# Mutations in a helical minibinder against a bacterial cAMP-binding protein

The target is a bacterial cAMP-binding protein, or possibly one domain of it. The binding site is a long, mostly helical surface near its C-terminus, joined by a short stretch from the middle of the chain. The binder has 77 residues and presents two helices, connected by a loop, to this surface.

Target sequence: MHPIVDALARCALFKDFSPTGLEIVAAIAQERVVPQGASIFVENMVGDSLYVLADGYVRICLRDANGRDRALGVLGEGDHFGELSLLTPGATRVVSAIAETEARIVEIRQKDFARLQAKKPQACLKLILAIAAGFGRNLSENRETLRSLLLSAAFRSS

Starting binder sequence: MRRRRRLKRLKKLLEKYEKRYKEAMKELRRIVSKADDSDDASEDVIQEAIKIAKRALRNWEKFQELLELFKRELRRR

Predicted structure:
């Protein structure tokens, strides 16, 4: 079975979930195929979903002053995006996500999160923790970069 | 010498927001662990967890903003 479970299992966001936990989340998730070039979400629009990329590539973009998309990066299989919508309902997207290729995505909407909250509150808490812990990975990576820059500056100063 | 003073202030601010993020995460892990042990995760507990996760996010966002300023200051000549 199991294409949604397989997609979740490959995503770092769910690395600490048991097989039962993955099944619980998969039960509230939706899978869909997005054609190449289609928008998954657009900057400045209200977002309500977390996505996991099961197959294909997604381009993260900003629109420049000429109305053209400027690519910031490309996500691949196993990456997640849009997760801040689960923590900050009503917030607008700060970037656009566009299918670079035909893409298969797993979607967890805010209303699906609310159902998880009511039925399996421990799984809901683990997902909240996983989202927040992801900020720490980025913070640790930036701290290592900062440490390298400070060491370089100290050697030049001394 | 203003450059060195600015770098010192920015470094102190970066450490502050990193510490606040870590404090929020400690609270969040404790709530999740307690709920897991007791099988008791009411709506109030989940809303508190979301509130703490938002605090972690705000501190992470502030850290990112300050890091960009710090990087820019380091590259000035």

All structures and binding effects described here are computed predictions, not experimental measurements. Each mutant is built from and compared with the working design, the best one so far.

## 1. K54R+L74F

K54R+L74F strengthens the modelled interaction. Both positions lie on binder helix 2. K54 rested against target L87 and T88, whereas R54 hydrogen-bonds to the backbone of L87. F74 keeps the leucine's contact with target L149 and also reaches A153, and binder W60 gains a hydrogen bond to target N138. Arginine's guanidinium group and the broader phenyl ring could each contribute. Both mutations enter the working design.

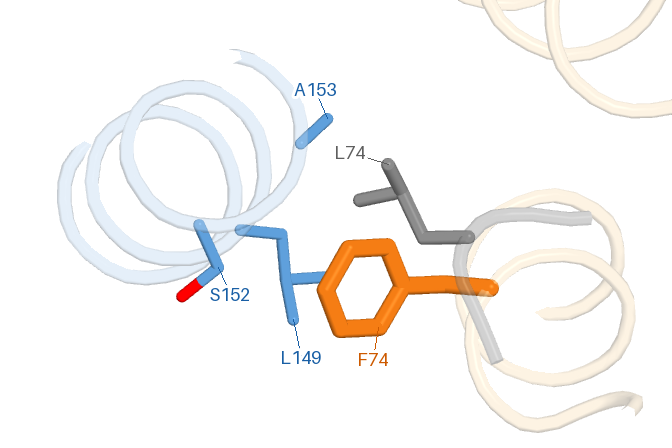
L74F beside target L149, S152 and A153, with the old side chain gray, the new one orange and target residues blue. Here and below, any dashes link polar atoms that lie close in one sampled model; a bond that most other predictions lack is treated as absent in the text.

## 2. A49V+F74L

A49V+F74L is computed to be strongly unfavorable. Restoring leucine at 74 gives up target A153. On helix 2, A49 touched target I128, and V49 adds L125, but binder V45 loses L125 and binder E18 loses target L139. The branched valine may crowd a close fit, although its effect is mixed with that of the reversion.

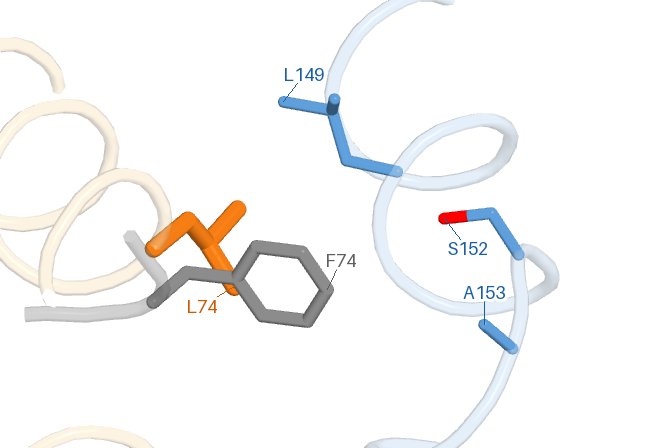
F74L near target L149, S152 and A153.

## 3. L28A+K71R

With L28A+K71R, the modelled interaction gets much weaker, and the binder cannot be placed reliably. L28 on helix 1 lay against target L129, while K71 on helix 2 only grazed target L149. Removing most of a hydrophobic side chain is the likelier cause, since the lysine-to-arginine change is conservative and peripheral.

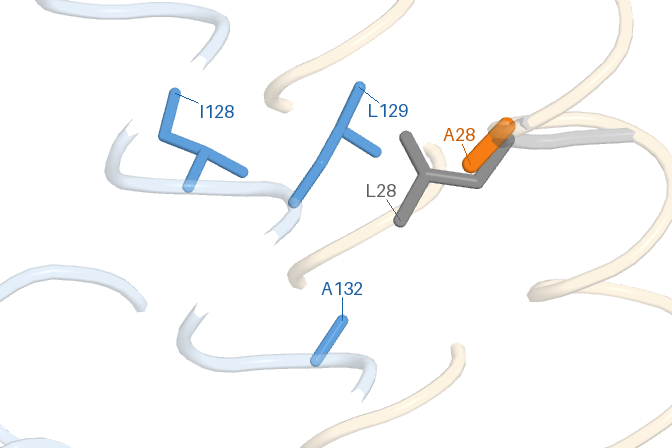
L28A with target I128, L129 and A132.

## 4. L14Q+E18S

L14Q+E18S, both on helix 1, weakens the modelled interaction. Q14 retains the leucine's contact with target L146 and adds R143, but sets a polar amide against a hydrophobic residue. E18 packed against target L139 and R143 and formed a salt bridge with the latter; the short, neutral serine hardly reaches either. Binder W60 also loses its bond to target N138. New contacts elsewhere, such as binder L7 with target L150, apparently do not compensate.

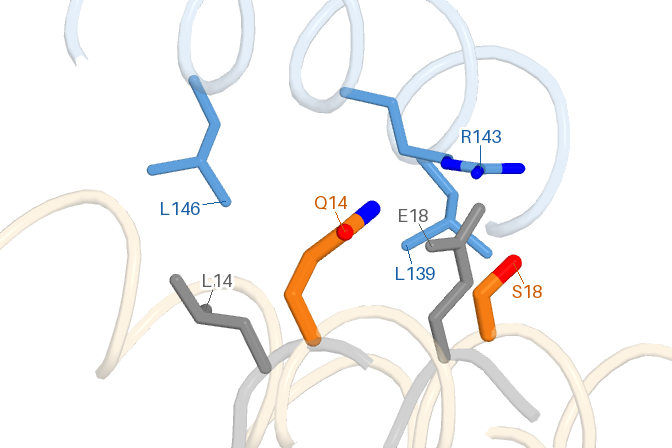
L14Q and E18S facing target L139, R143 and L146.

## 5. Y21K+I50V

Y21K+I50V is computed to be highly unfavorable and yields no dependable binding pose. Y21 on helix 1 covered target F135, G136 and L139 and hydrogen-bonded to the backbone of A132 and G136. Lysine replaces its flat ring with a flexible, charged chain, probably a poor match for this nonpolar patch. Shortening I50 on helix 2 may also loosen packing against target I128.

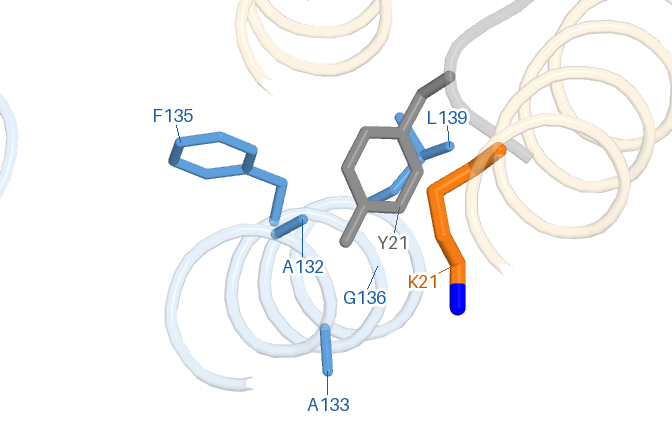
Y21K amid target A132, A133, F135, G136 and L139.

## 6. A49L+A53I

The modelled interaction weakens sharply with A49L+A53I, leaving the binder's position uncertain. These alanines, a turn apart on helix 2, contacted target I128 and L87, respectively. A methyl group that already touches the target implies a narrow gap, so larger side chains may hold the helix away.

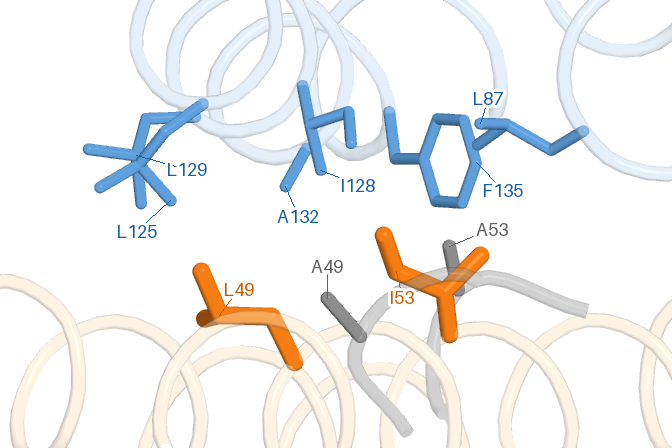
A49L and A53I with target L87, L125, I128, L129, A132 and F135.

## 7. E18V+F74W

E18V+F74W is computed to be unfavorable. V18 still touches target R143 but loses the salt bridge and the contact with L139. W74 meets target L149 and A153, as phenylalanine did, so its larger ring finds no new partner. As with E18S, removal of the charge is a plausible cause.

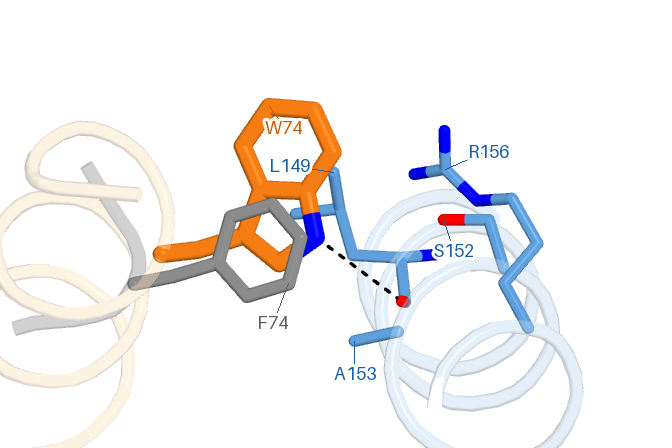
F74W next to target L149, S152, A153 and R156.

## 8. I46K+A53W

I46K+A53W greatly weakens the modelled interaction, and no credible pose emerges. I46, early in helix 2, nestled against target Q117, P121 and L125, where a lysine charge could be costly to bury. Tryptophan may also be too bulky for the space between binder A53 and target L87. Either change could account for the result.

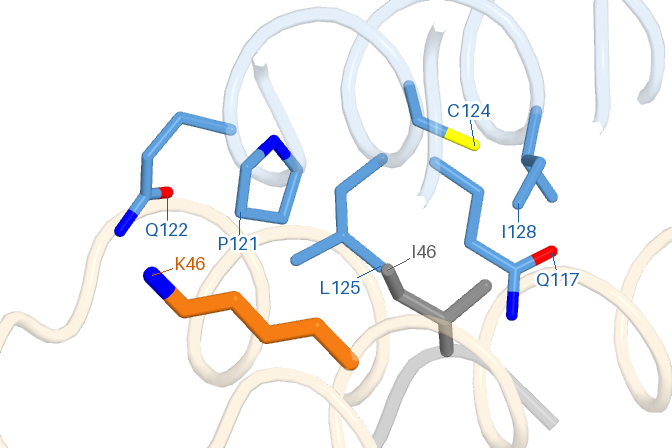
I46K, laid onto the earlier design's pose, with target Q117, P121, Q122, C124, L125 and I128.

## 9. Y21L+M25H

For Y21L+M25H, the computed effect is strongly unfavorable. L21 keeps target F135 and L139 but loses G136 and the backbone hydrogen bonds. One turn along helix 1, M25 covered target A132 and A133, whereas the more polar H25 touches only A133. Binder W60 also loses its contact with target L139 and its bond to N138. The small target residues here seem to leave a shallow surface that an aromatic ring and a flexible methionine fill better.

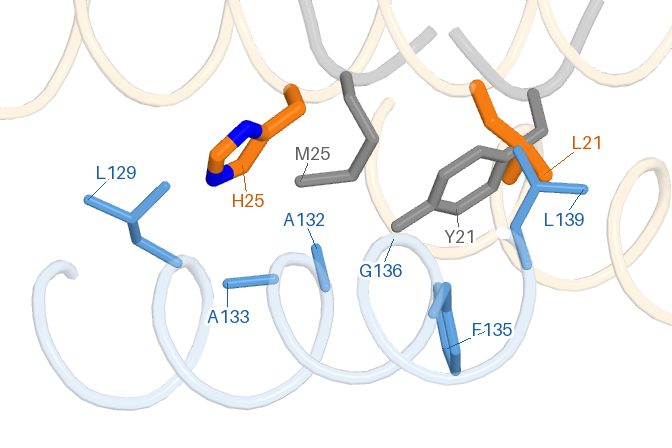
Y21L and M25H opposite target L129, A132, A133, F135, G136 and L139.

## 10. R29F+D40H

R29F+D40H makes the modelled interaction weaker. R29 on helix 1 lay against target L129, which F29 scarcely reaches, suggesting that a flexible chain fits better than a rigid ring. In the loop, both D40 and H40 only brush target Q122. Binder D39 gains a backbone hydrogen bond to Q122, while binder V45 loses target L125.

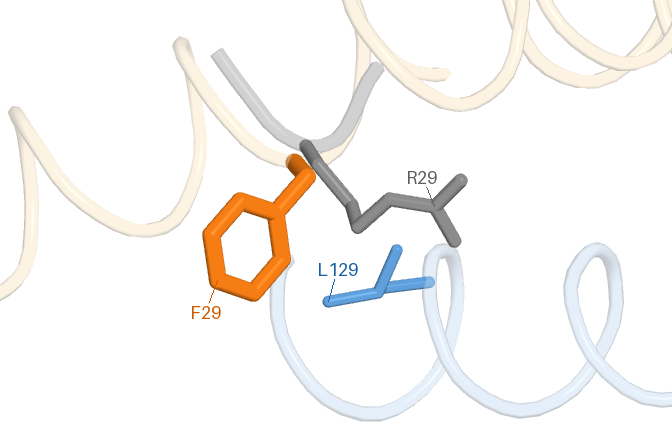
R29F beside target L129.

## 11. R3E+I46Y

R3E+I46Y is computed to be unfavorable. Near the start of helix 1, E3 turns a like-charge pairing with target R156 into a salt bridge. Y46, however, keeps target Q117 while trading P121 and L125 for F113 and C124. Binder V45 and A49 lose target L125 and I128, respectively. Disturbed packing around the tyrosine probably outweighs any electrostatic gain.

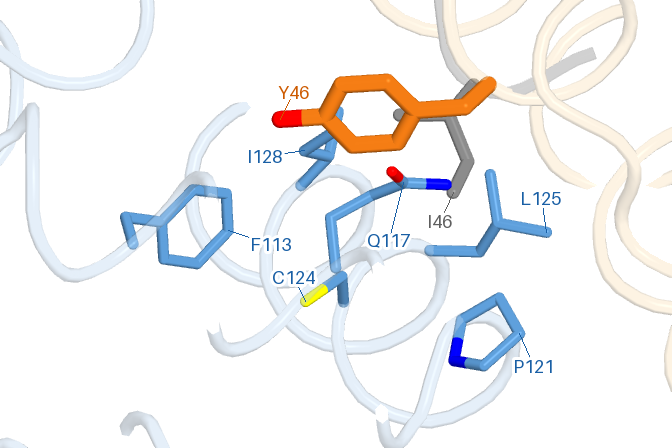
I46Y among target F113, Q117, P121, C124, L125 and I128.

## 12. E18D+L67K

The modelled interaction gets weaker with E18D+L67K. D18 preserves the salt bridge to target R143 but, being shorter, no longer packs against it or L139. L67 on helix 2 contacted target N142 and L146; K67 stays with N142 and hydrogen-bonds to it. The cost may come from the shortened acid, the new charge near a hydrophobic surface, or both.

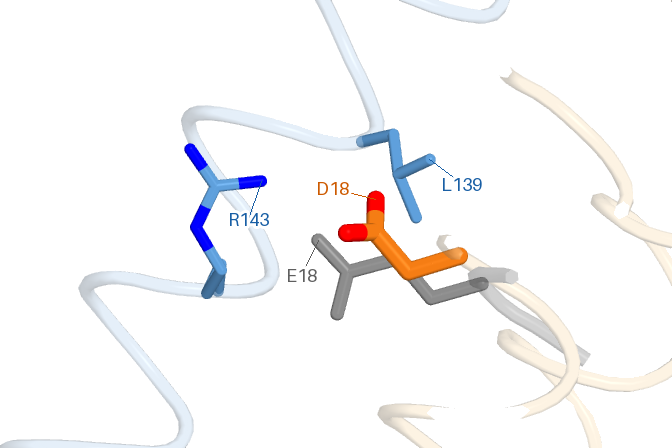
E18D with target L139 and R143.

## 13. V32L+I46L

V32L+I46L is computed to be highly unfavorable, despite its conservative chemistry. L32 on helix 1 keeps the valine's partners, target L125 and L129. L46 exchanges target P121 for C124, and binder V45 and A49 again lose L125 and I128. Side-chain shape appears to matter here, though these shifts do not fully explain so large a drop.

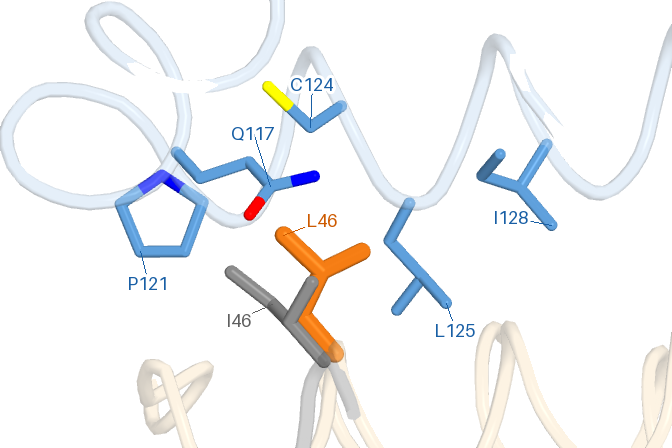
I46L against target Q117, P121, C124, L125 and I128.

## 14. R9L+Y21F

R9L+Y21F leaves the modelled interaction essentially unchanged. Position 9 on helix 1 has no persistent target contact with either residue. F21 gives up the tyrosine's backbone hydrogen bonds but still covers target F135, G136 and L139, and binder A41 picks up target L125. The ring therefore seems more important than its hydroxyl. Neither mutation is carried forward.

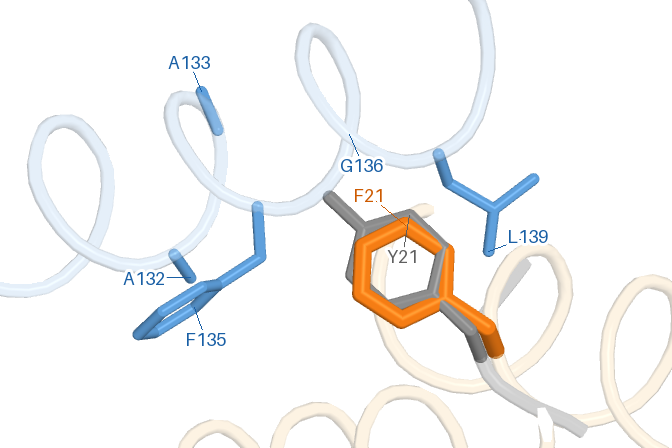
Y21F over target A132, A133, F135, G136 and L139.

## 15. Y21F+A56Q

With Y21F+A56Q, the modelled interaction is far weaker. F21 packs as in mutant 14, where it was tolerated, which points to A56Q. A56 on helix 2 had no lasting target contact, but Q56 reaches target F135, and binder W60 loses its bond to target N138. Glutamine may intrude on the packing around F135 while partly burying its amide.

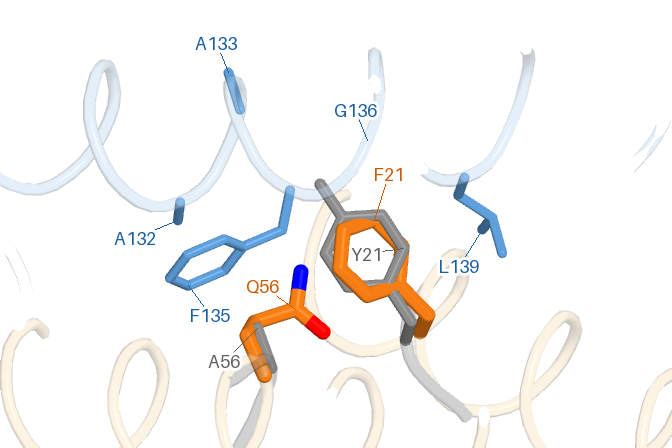
Y21F, from the mutant also carrying A56Q, with target A132, A133, F135, G136 and L139.

## 16. F63M+F74M

F63M+F74M is computed to be unfavorable. M63 on helix 2 retains target L139. M74 keeps target L149 and A153, adds S152 and makes a backbone hydrogen bond to R156. Elsewhere, binder V45 and W60 lose target L125 and L139, respectively. Flexible methionines may support the interface less well than rigid rings, even with additional partners.

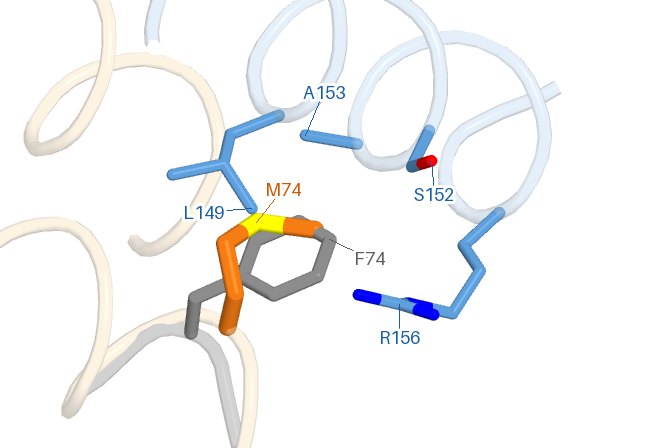
F74M alongside target L149, S152, A153 and R156.

## 17. W60N+L67F

W60N+L67F makes the modelled interaction stronger. N60 on helix 2 keeps the tryptophan's packing and backbone hydrogen bond with target F135 but releases N138 and L139. F67 stays on target N142 and exchanges L146 for T145. Binder L7 now reaches target F155, I46 adds C124, and Y21 gains a hydrogen bond to the backbone of A133. Binder Y21 and F74 lose target F135 and A153, respectively. Redistributing bulk along helix 2 may let the binder settle better, but neither mutation can be credited alone. Both join the working design.

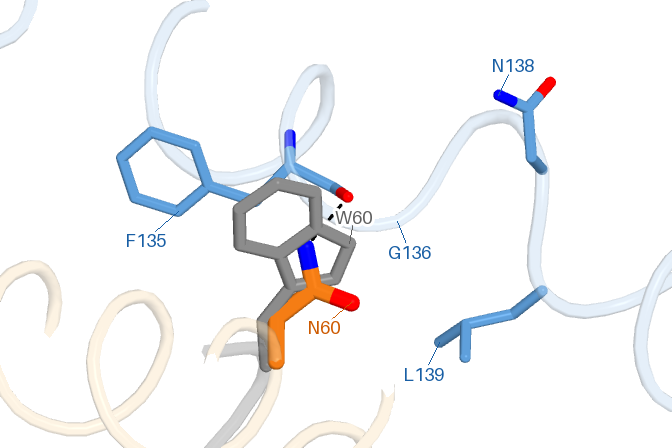
W60N near target F135, G136, N138 and L139.

## The best design and what the target favors

The best design is K54R+W60N+L67F+L74F. Its interface is predicted with confidence, and its computed interaction is stronger than that of the starting binder.

Final binder sequence: MRRRRRLKRLKKLLEKYEKRYKEAMKELRRIVSKADDSDDASEDVIQEAIKIARRALRNNEKFQELFELFKREFRRR

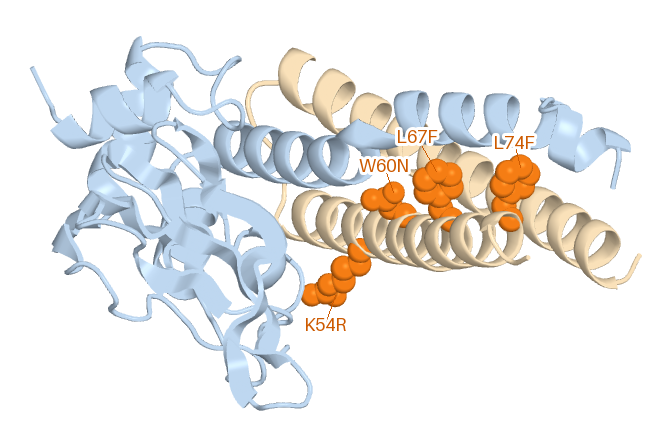
The final complex, with the target pale blue, the binder pale orange and side chains that differ from the start as orange spheres.

The predictions favor a closely fitted hydrophobic interface, although paired mutations make most individual assignments tentative. Around target P121, L125, I128 and L129, they favor binder L28, V32, V45, I46 and I50, with the exact shape of isoleucine at 46 and a flexible arginine at 29. Small alanines are preferred at 49, 53 and 56.

Along target A132 to L139, the models favor an aromatic ring at binder position 21, either tyrosine or phenylalanine, with methionine at 25. Further along, L14 covers target L146, and phenylalanines at 63, 67, 70 and 74 line the surface from target L139 to F155.

The favored polar residues are binder E18, which both pairs with and packs against target R143, and R54 and N60, which hydrogen-bond to the target backbone at L87 and F135. N60 is supported only in combination with F67. The predictions argue against adding charge to hydrophobic patches, enlarging side chains where the helices lie close, and gaining a peripheral salt bridge or hydrogen bond at the expense of established packing.